The target was an archaeal UPF0033 domain-containing protein.

Target sequence: MRADIVVDARYKSCPGPLIMLFETVKGATSRAFIELLATDPDAVSDVKEWVEAVGHEFLRVDVESDVYAIYVKIR

Starting nanobody (VHH), numbered sequentially along the chain: QLQLVESGGGLVQAGGSLRLSCTASGSVRSAGWFRQGPGKEREFVAVIFLRTGFTYYVDSVKGRFTISRDNAKNTLYLQMNSLKSEDTAVYYCAAFNTDYNQGNLYWGKGTRVTVSS

Backbone model:
């Protein structure tokens, strides 16, 4: 997948990756497609639950070399 | 099982203020407020991440509402200022606990806020 914005939250403990995502979301003014890179596996569940709860779309997660690529679309 | 109990709802005039409370039966990792207005779906209002203190708000309440916490009382607050009739809703507390119970938020029963013009 190609993303409009890449948020690099690798090597950050939860909830750091989700915080970085939400800071990026505050700045987004369109239906942006965001790739969030994380190494803490708990980031996947944090993002999925809170992103959907706030009204954005959790698309999928890919895993490459112990890096989670989490894909979200802003609504 | 985490229990969440909201309080502080009531009738308030437009332009007024109200503070909601949510007391949790155990430790929480992150917590927030949602609301459901008449004939509407439940919508997000605010969230706080308790380890860092980071907060995030829906645009319609930004600058008017403040989410905060009292860790000693295991209690979250939603300070609501400059209230509008559009803020009329049942307000729900939601949270993840610190025991990772993946995939689920815990929900309170709600507290009613009515803003009269």
């Amino acid at each position: 997948m190609r993303a409009d914005i890449v948020v690099d939250a690798r090597y950050k403990s939860c909830p750091g990756p989700l915080i970085m995502l939400f800071e990026t979301v505050k700045g987004a003014t369109s239906r942006a497609f965001i790739e969030l890179l994380a190494t803490d596996p708990d980031a996947v569940s944090d993002v999925k639950e809170w992103v959907e709860a706030v009204g954005h779309e959790f698309l999928r997660v890919d895993v490459e070399s112990d890096v989670y690529a989490i894909y979200v679309k802003i609504r | 099982q985490l229990q969440l109990v909201e309080s502080g709802g009531g009738l308030v005039q437009a332009g007024g203020s109200l503070r909601l409370s949510c007391t949790a039966s155990g430790s929480v990792r992150s917590a927030g407020w949602f609301r459901q207005g008449p004939g509407k779906e439940r919508e997000f209002v605010a969230v706080i991440f308790l380890r860092t203190g980071f907060t995030y708000y829906v645009d319609s309440v930004k600058g008017r509402f403040t989410i905060s916490r009292d860790n000693a009382k295991n209690t979250l607050y939603l300070q609501m200022n400059s209230l509008k009739s559009e803020d009329t809703a049942v307000y729900y507390c939601a949270a993840f606990n610190t025991d990772y119970n993946q995939g689920n938020l815990y929900w309170g029963k709600g507290t009613r806020v009515t803003v009269s013009s």

All structures, and the direction of every change in binding, were computed predictions that no measurement confirmed.

## Variant 1: F96G

Binder F96, which lay against target E49 and W50, was changed to glycine. Predicted affinity rose over the starting design, and the change was kept. G96 only grazed E49, but binder R29 gained a salt bridge to that glutamate, and binder Y56 gained a hydrogen bond to target K26. Removing the bulky ring may have let the rest of the nanobody settle more favorably against the target.

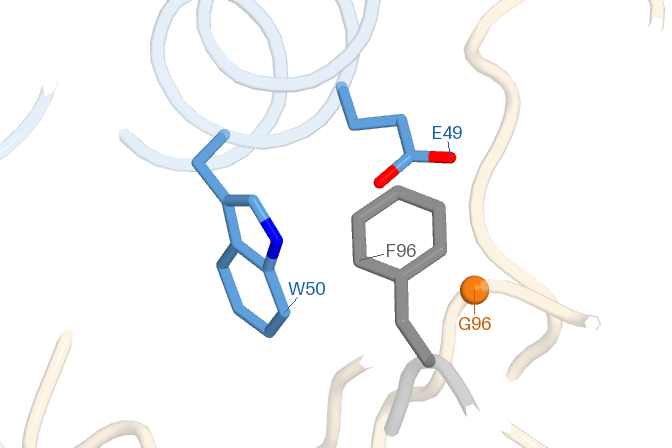
F96G near target E49 and W50, with the old side chain gray, the new one orange and target residues blue. Here and below, any dashes link polar atoms that lie close in one sampled model; the description keeps to bonds found in a majority of the models.

## Variant 2: F54Y, N97A

F54Y added a hydroxyl to a binder ring that rested on target P15, while N97A shortened a residue with no lasting target contact. The variant outperformed the best design so far in silico and replaced it. Y54 covered both P15 and I19 of the target, and A97 still had no stable partner. The broader nonpolar contact was a plausible cause, although the two changes were not tested separately.

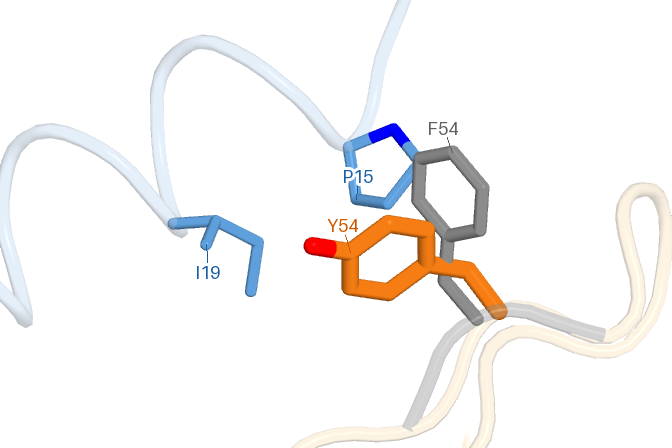
F54Y beside target P15 and I19.

## Variant 3: G103A, N104S, L105V

Three consecutive binder residues changed together. G103 had brushed target K48 and E49, N104 had brushed E49, and L105 had leaned on E49, W50 and A53. The combination was predicted to strengthen binding and was carried forward.

A103 now sat against target S45 and K48, while S104 and V105 retained their predecessors' contacts. Binder F49 and A94 also came to rest on target W50. The added methyl at 103 and the shorter branch at 105 may have improved the fit along this helix, but no single change could be credited.

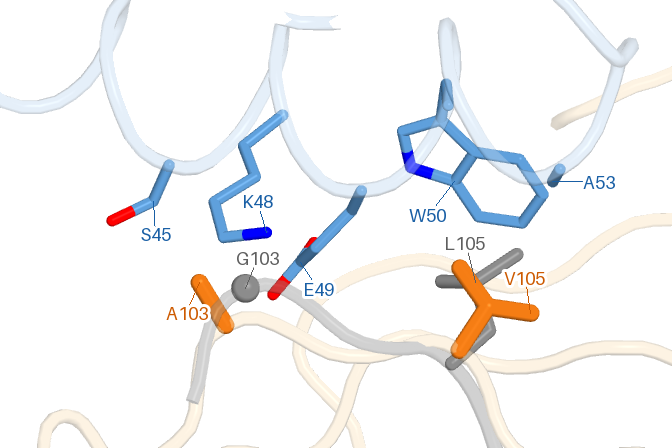
L105V and G103A with target S45, K48, E49, W50 and A53.

## Variant 4: T52F, A95I

Two small binder residues were enlarged: T52, which skimmed target C14 and P15, and A95, which just reached target W50. The variant was far inferior by the score and was dropped. It could not be placed reliably on the target, so its contacts were unknown. Either larger side chain might have crowded the interface or disturbed the nanobody's own packing.

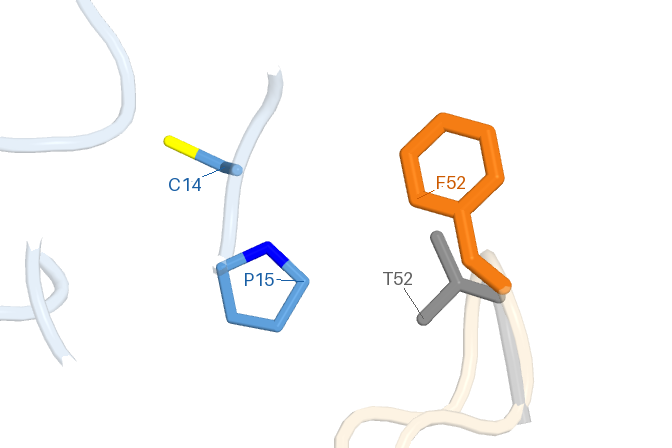
T52F laid onto the earlier design's pose, near target C14 and P15.

## Variant 5: V47L, T52S

Binder V47, in contact with target W50, became leucine, and T52, at the fringe of target C14 and P15, became serine. This pair was predicted to bind better, and the variant became the best design so far. L47 stayed on W50, and S52 lightly touched P15 alone. Elsewhere, binder F49 lost its contact with target W50, as did binder V105 with target A53. Leucine may have fitted the tryptophan more snugly, but the contacts did not clearly explain the gain.

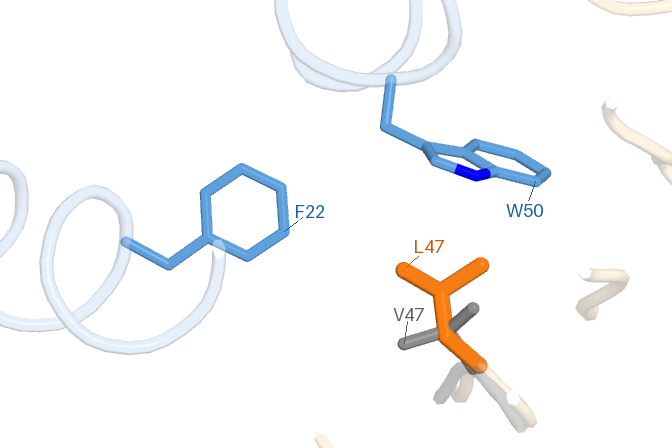
V47L with target F22 and W50.

## Variant 6: Y100D

Binder Y100, which by this stage had no consistent contact with the target, was replaced by aspartate. Predicted affinity was essentially unchanged, and tyrosine stayed. D100 found no partner either, which probably explained why trading an aromatic ring for a negative charge mattered so little.

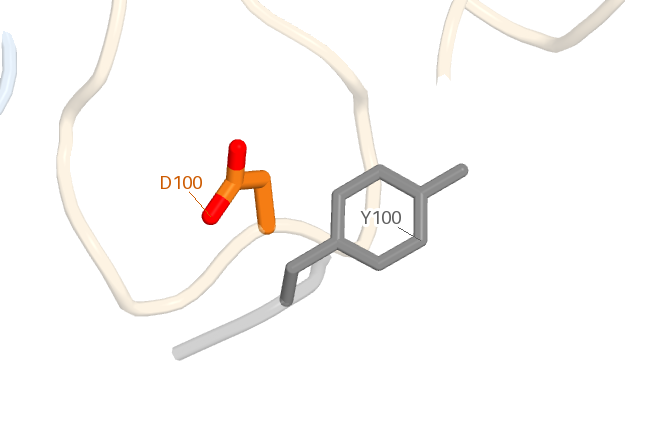
Y100D, with no target residue close enough to be drawn.

## Variant 7: G32R, Y54F, A103H

Arginine replaced binder G32, which grazed target W50. Y54, lying over target P15 and I19, reverted to phenylalanine, and A103, against target K48, became histidine. Predicted affinity fell sharply, and none of the changes was kept. No dependable model of the complex emerged. Since earlier designs had accommodated F54, the added bulk at 32 or 103 was the likelier cause.

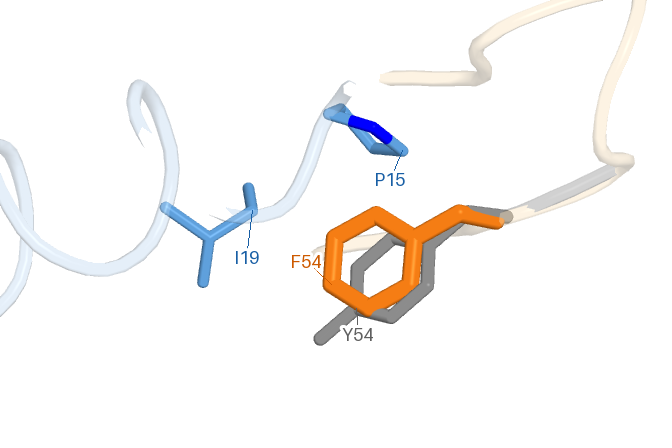
Y54F laid onto the earlier design's pose, with target P15 and I19.

## Variant 8: G32L

Binder G32, at the edge of target W50, was next changed alone, to leucine. The variant underperformed the best design so far by a wide margin in silico and was discarded. Its position on the target was uncertain. Glycine has only a hydrogen for a side chain, and it probably left room near the large tryptophan ring that leucine took away.

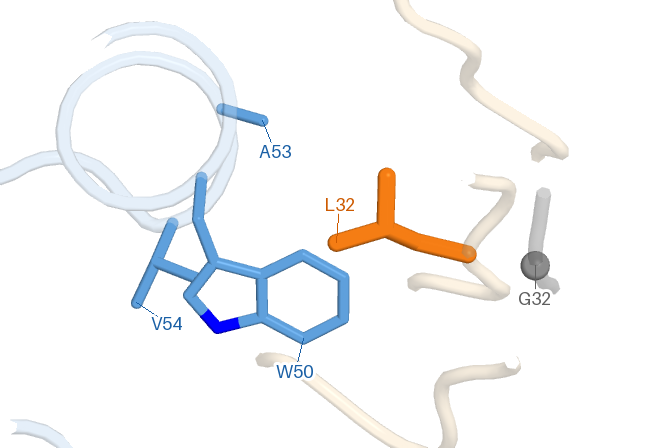
G32L near target W50, A53 and V54.

## Variant 9: G32Q, F49M, S52H, Y56I

Four binder positions changed at once. G32 had lightly touched target W50, F49 had rested on P15 and L18, and S52 had skimmed P15. Y56 had lain across target I19, F22 and E23, with a hydrogen bond to E23. The variant was predicted to bind much worse and was set aside.

The nanobody shifted on the target. Q32 made only glancing contact with target E49, W50 and A53, M49 moved to D46, and H52 grazed C14. I56 met target L18 and F22 but could not replace the hydrogen bond. Binder F44 gained target F22 and binder V105 regained A53, yet binder S30 and F34 both lost their hold on W50, including the serine's hydrogen bond. Losing that hold along with two aromatic side chains probably outweighed the new contacts, though no one change could be blamed.

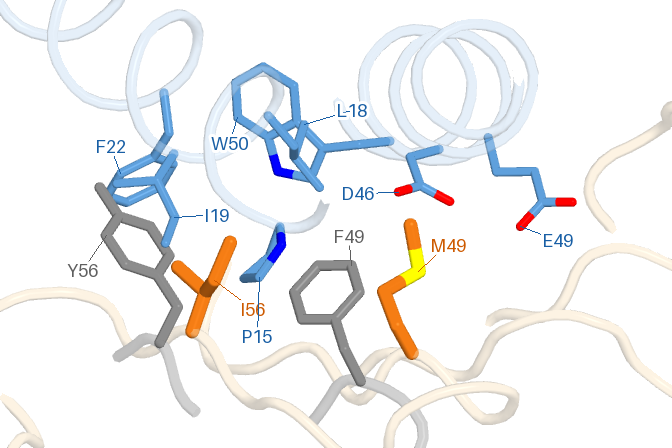
Y56I and F49M with target P15, L18, I19, F22, D46, E49 and W50.

## Variant 10: S30R, A31M, L47V

Binder S30, which hydrogen-bonded to target E49 and W50 and nestled against the tryptophan, became arginine. A31, marginally in contact with W50, became methionine, and L47, pressed against W50, reverted to valine. Together these changes were predicted to weaken binding greatly, and they were rejected. The complex had no trustworthy arrangement. Valine had served at 47 before, so suspicion fell more on 30 and 31, especially the exchange of a compact hydrogen-bonding residue for a long charged one.

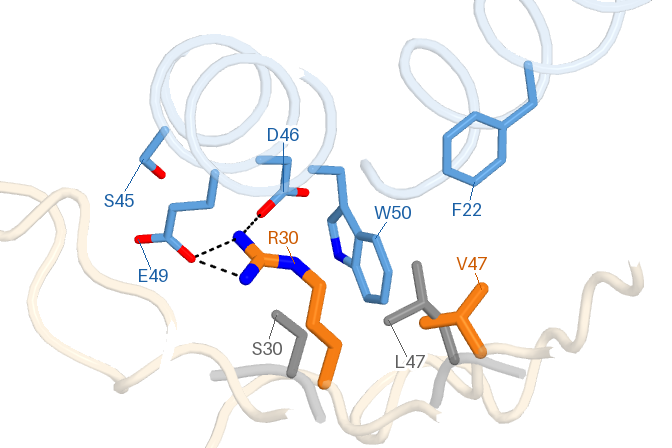
S30R and L47V with target F22, S45, D46, E49 and W50.

## Variant 11: S30F, Y54I, A103P, S104L

Phenylalanine replaced binder S30, the hydrogen-bond partner of target E49 and W50. The accompanying changes affected Y54, on target P15 and I19; A103, on K48; and S104, just within reach of E49. By the score, the variant was far inferior, and the best design so far stood. No reliable binding geometry was found. A ring at 30 would have lacked serine's hydroxyl, and proline could have distorted the loop at 103, but the four effects could not be separated.

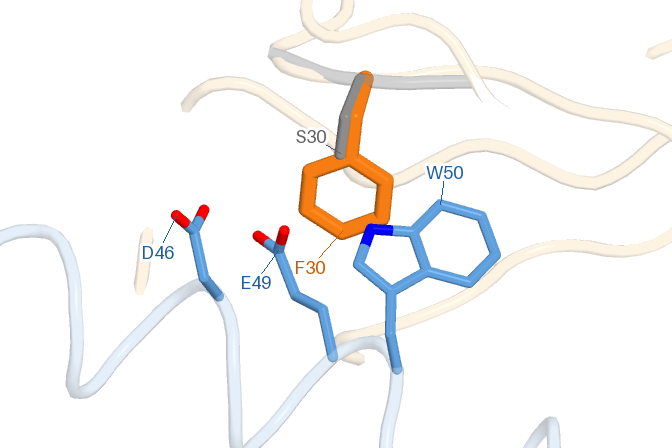
S30F laid onto the earlier design's pose, beside target D46, E49 and W50.

## Variant 12: L47Y

Binder L47, which sat against target W50, was changed to tyrosine. Predicted affinity fell steeply, so leucine was retained. The variant could not be positioned with confidence. Both valine and leucine had fitted here, suggesting that the space suited a moderate aliphatic side chain and could not take a longer, rigid ring with a polar tip.

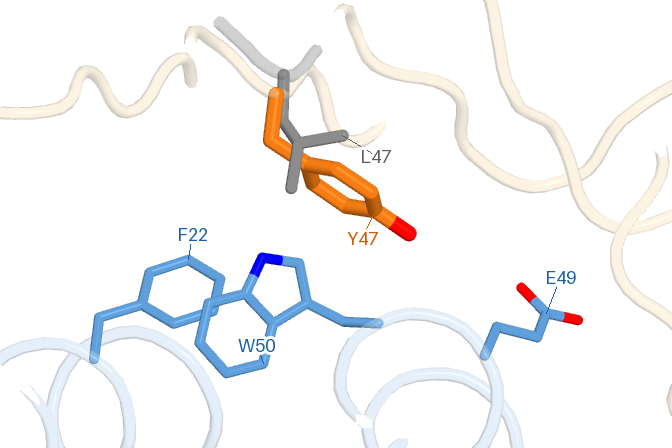
L47Y beside target F22 and W50.

## Variant 13: Y56R

Arginine took the place of binder Y56, which spanned target I19, F22 and E23 and hydrogen-bonded to E23. This change was predicted to weaken binding severely and was not adopted. It left no convincing complex to inspect. Although arginine could in principle pair with a glutamate, its flexible, charged side chain was probably a poor substitute for a ring over the nonpolar I19 and F22. Nearby target K26 might also have repelled it.

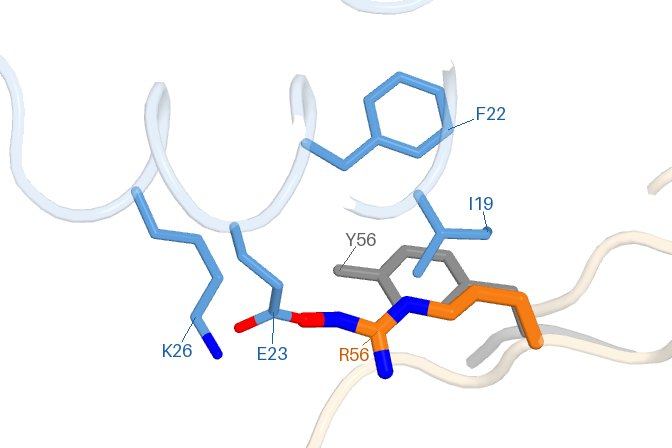
Y56R with target I19, F22, E23 and K26.

## Variant 14: V28S, A31M, Y100D, N101G

Of these four binder residues, only A31 had a persistent target contact, a faint one with W50. The variant was superior by the score, and all four changes were carried forward. M31 still only brushed W50, G101 just reached target K48, and S28 and D100 had no steady partners.

These contacts did not account for the gain, which might have come from altered loop shape or flexibility. Y100D alone had been neutral. The tolerance of M31 here also pointed toward S30R as the main problem in variant 10.

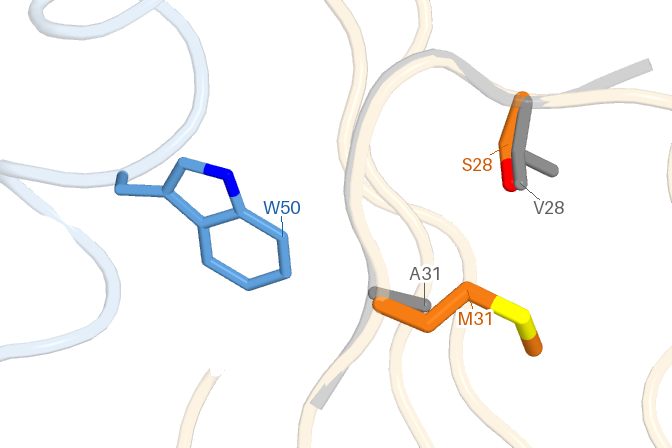
A31M and V28S, with target W50.

## Variant 15: Y54L, A97N

Binder Y54, covering target P15 and I19, became leucine. A97, whose backbone now hydrogen-bonded to target E49, returned to asparagine. The variant underperformed in silico and was not kept. L54 held P15 but lost I19, and N97 made only a passing contact with E49, without the hydrogen bond. Either loss could have caused the decline.

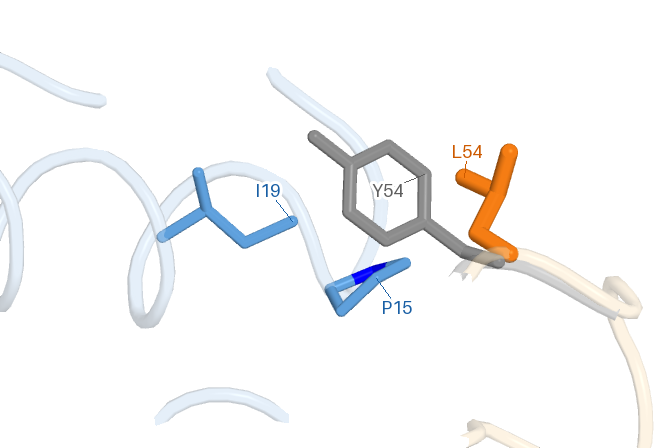
Y54L next to target P15 and I19.

## Variant 16: L47I

Binder L47, resting on target W50, was exchanged for its isomer isoleucine. The variant was predicted to bind about as well as the best design so far, and leucine remained. I47 made the same contact with W50, suggesting that the branch point mattered little for an aliphatic side chain of this size.

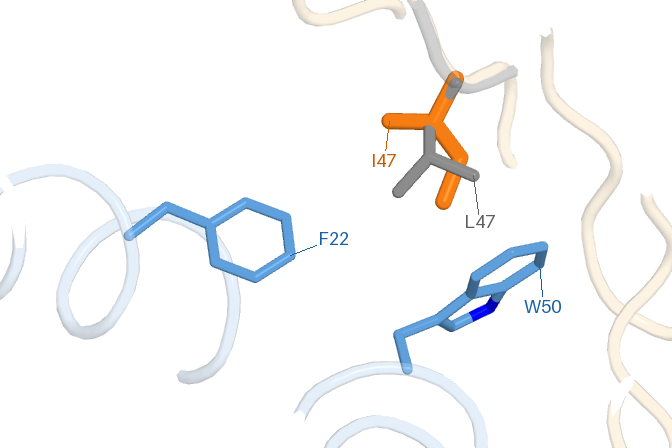
L47I near target F22 and W50.

## Variant 17: A97Q

Glutamine replaced binder A97, which formed a backbone hydrogen bond with target E49. Predicted affinity held roughly level, and the change was not taken up. Q97 lost the bond and only skimmed E49. That bond therefore seemed dispensable or readily offset, hinting that Y54L had been the costlier change in variant 15.

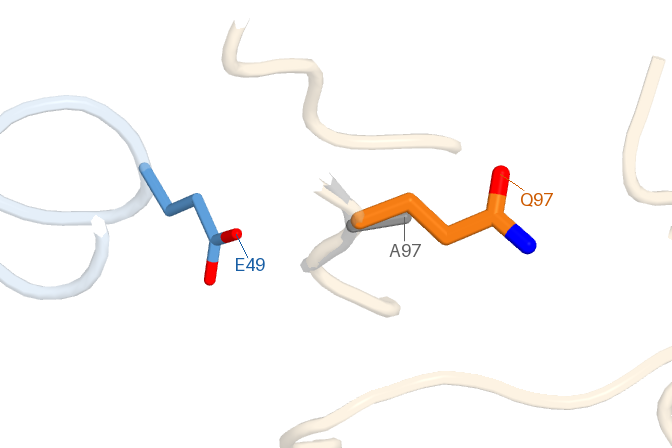
A97Q beside target E49.

## Variant 18: S30Y, L47V, T98S

Before these changes, binder S30 lay against target W50 and hydrogen-bonded to it, and L47 touched the same ring. Binder T98 formed both backbone and side-chain hydrogen bonds with target E49. The variant underperformed heavily in silico and was abandoned. Its placement on the target was unresolved. As in variants 10 and 11, a large residue at 30 accompanied a steep decline, consistent with tight space beside W50, although that position was never changed alone.

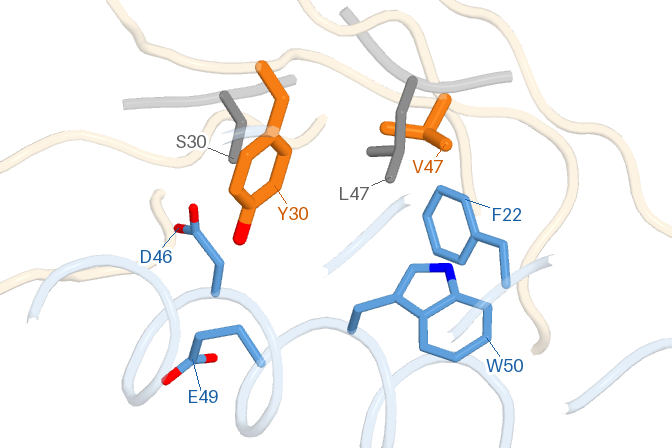
S30Y and L47V with target F22, D46, E49 and W50.

## Variant 19: A97V, T98S

Binder A97 and T98, both hydrogen-bonded to target E49, became valine and serine. The variant was comparable by the score, and the best design so far was retained. V97 gave up its backbone bond and only grazed E49. S98 preserved both of threonine's bonds to E49 and added one to target S45. Serine's hydroxyl evidently could do the same job, making T98S an unlikely cause of the decline in variant 18.

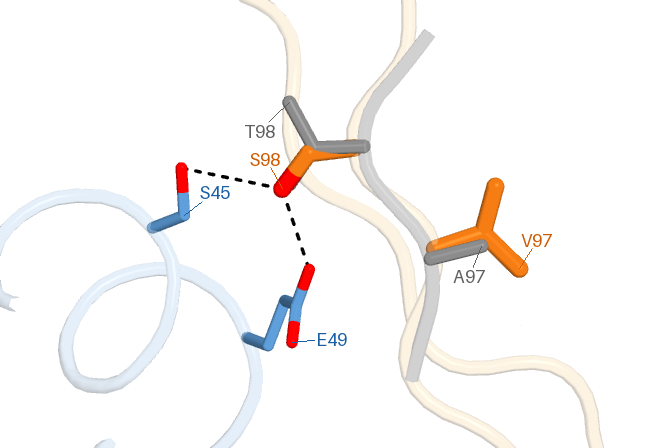
T98S and A97V with target S45 and E49.

## Final design and target preferences

Variant 14 was the best design overall. It was predicted to bind far better than the starting nanobody, with a confidently modelled interface, and carried V28S, A31M, V47L, T52S, F54Y, F96G, N97A, Y100D, N101G, G103A, N104S and L105V.

Final sequence: QLQLVESGGGLVQAGGSLRLSCTASGSSRSMGWFRQGPGKEREFVALIFLRSGYTYYVDSVKGRFTISRDNAKNTLYLQMNSLKSEDTAVYYCAAGATDDGQASVYWGKGTRVTVSS

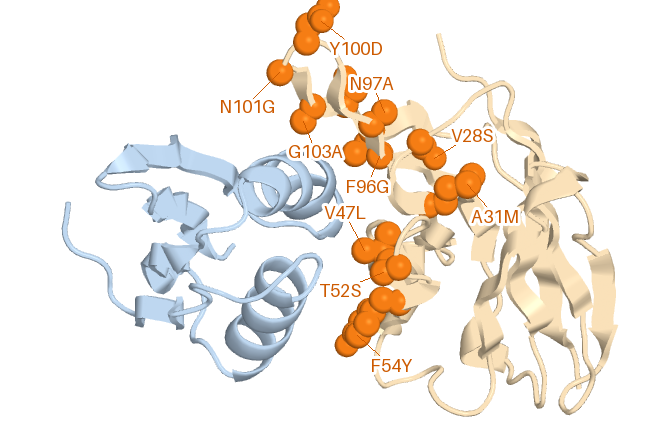
The final complex, with the target pale blue, the binder pale orange and side chains that differ from the start as orange spheres.

The predictions favored a close but uncrowded fit around target W50, supplied by binder S30, F34, L47, A94 and V105. This meant a small hydrogen-bonding residue at binder position 30, glycine at 32 and 96, and leucine or isoleucine at 47. Binder F34, F44 and W107 covered the adjacent target A53 and V54, but were never varied.

Over target P15, L18, I19 and F22, the predictions favored aromatic binder residues: F49, Y54 and Y56, the last also hydrogen-bonding to target E23. The evidence was most direct for Y56, since the other two changed only in combinations.

The target's charges had complementary partners in the model. Binder R29 paired with target D46 and E49, and binder D59 with target K26, although binder K62 placed a like charge near that lysine. None of these three binder residues was varied. Threonine or serine at binder position 98 supplied hydrogen bonds to E49, A103 fitted against target K48 and E49, and positions 97 and 100 were permissive.

The predictions argued against leucine at binder position 32, tyrosine at 47, arginine at 56 and phenylalanine at 96. With less certainty, they also disfavored large residues at 30, other large residues at 32, enlarging 52 and 95 together, and giving up the ring at 54.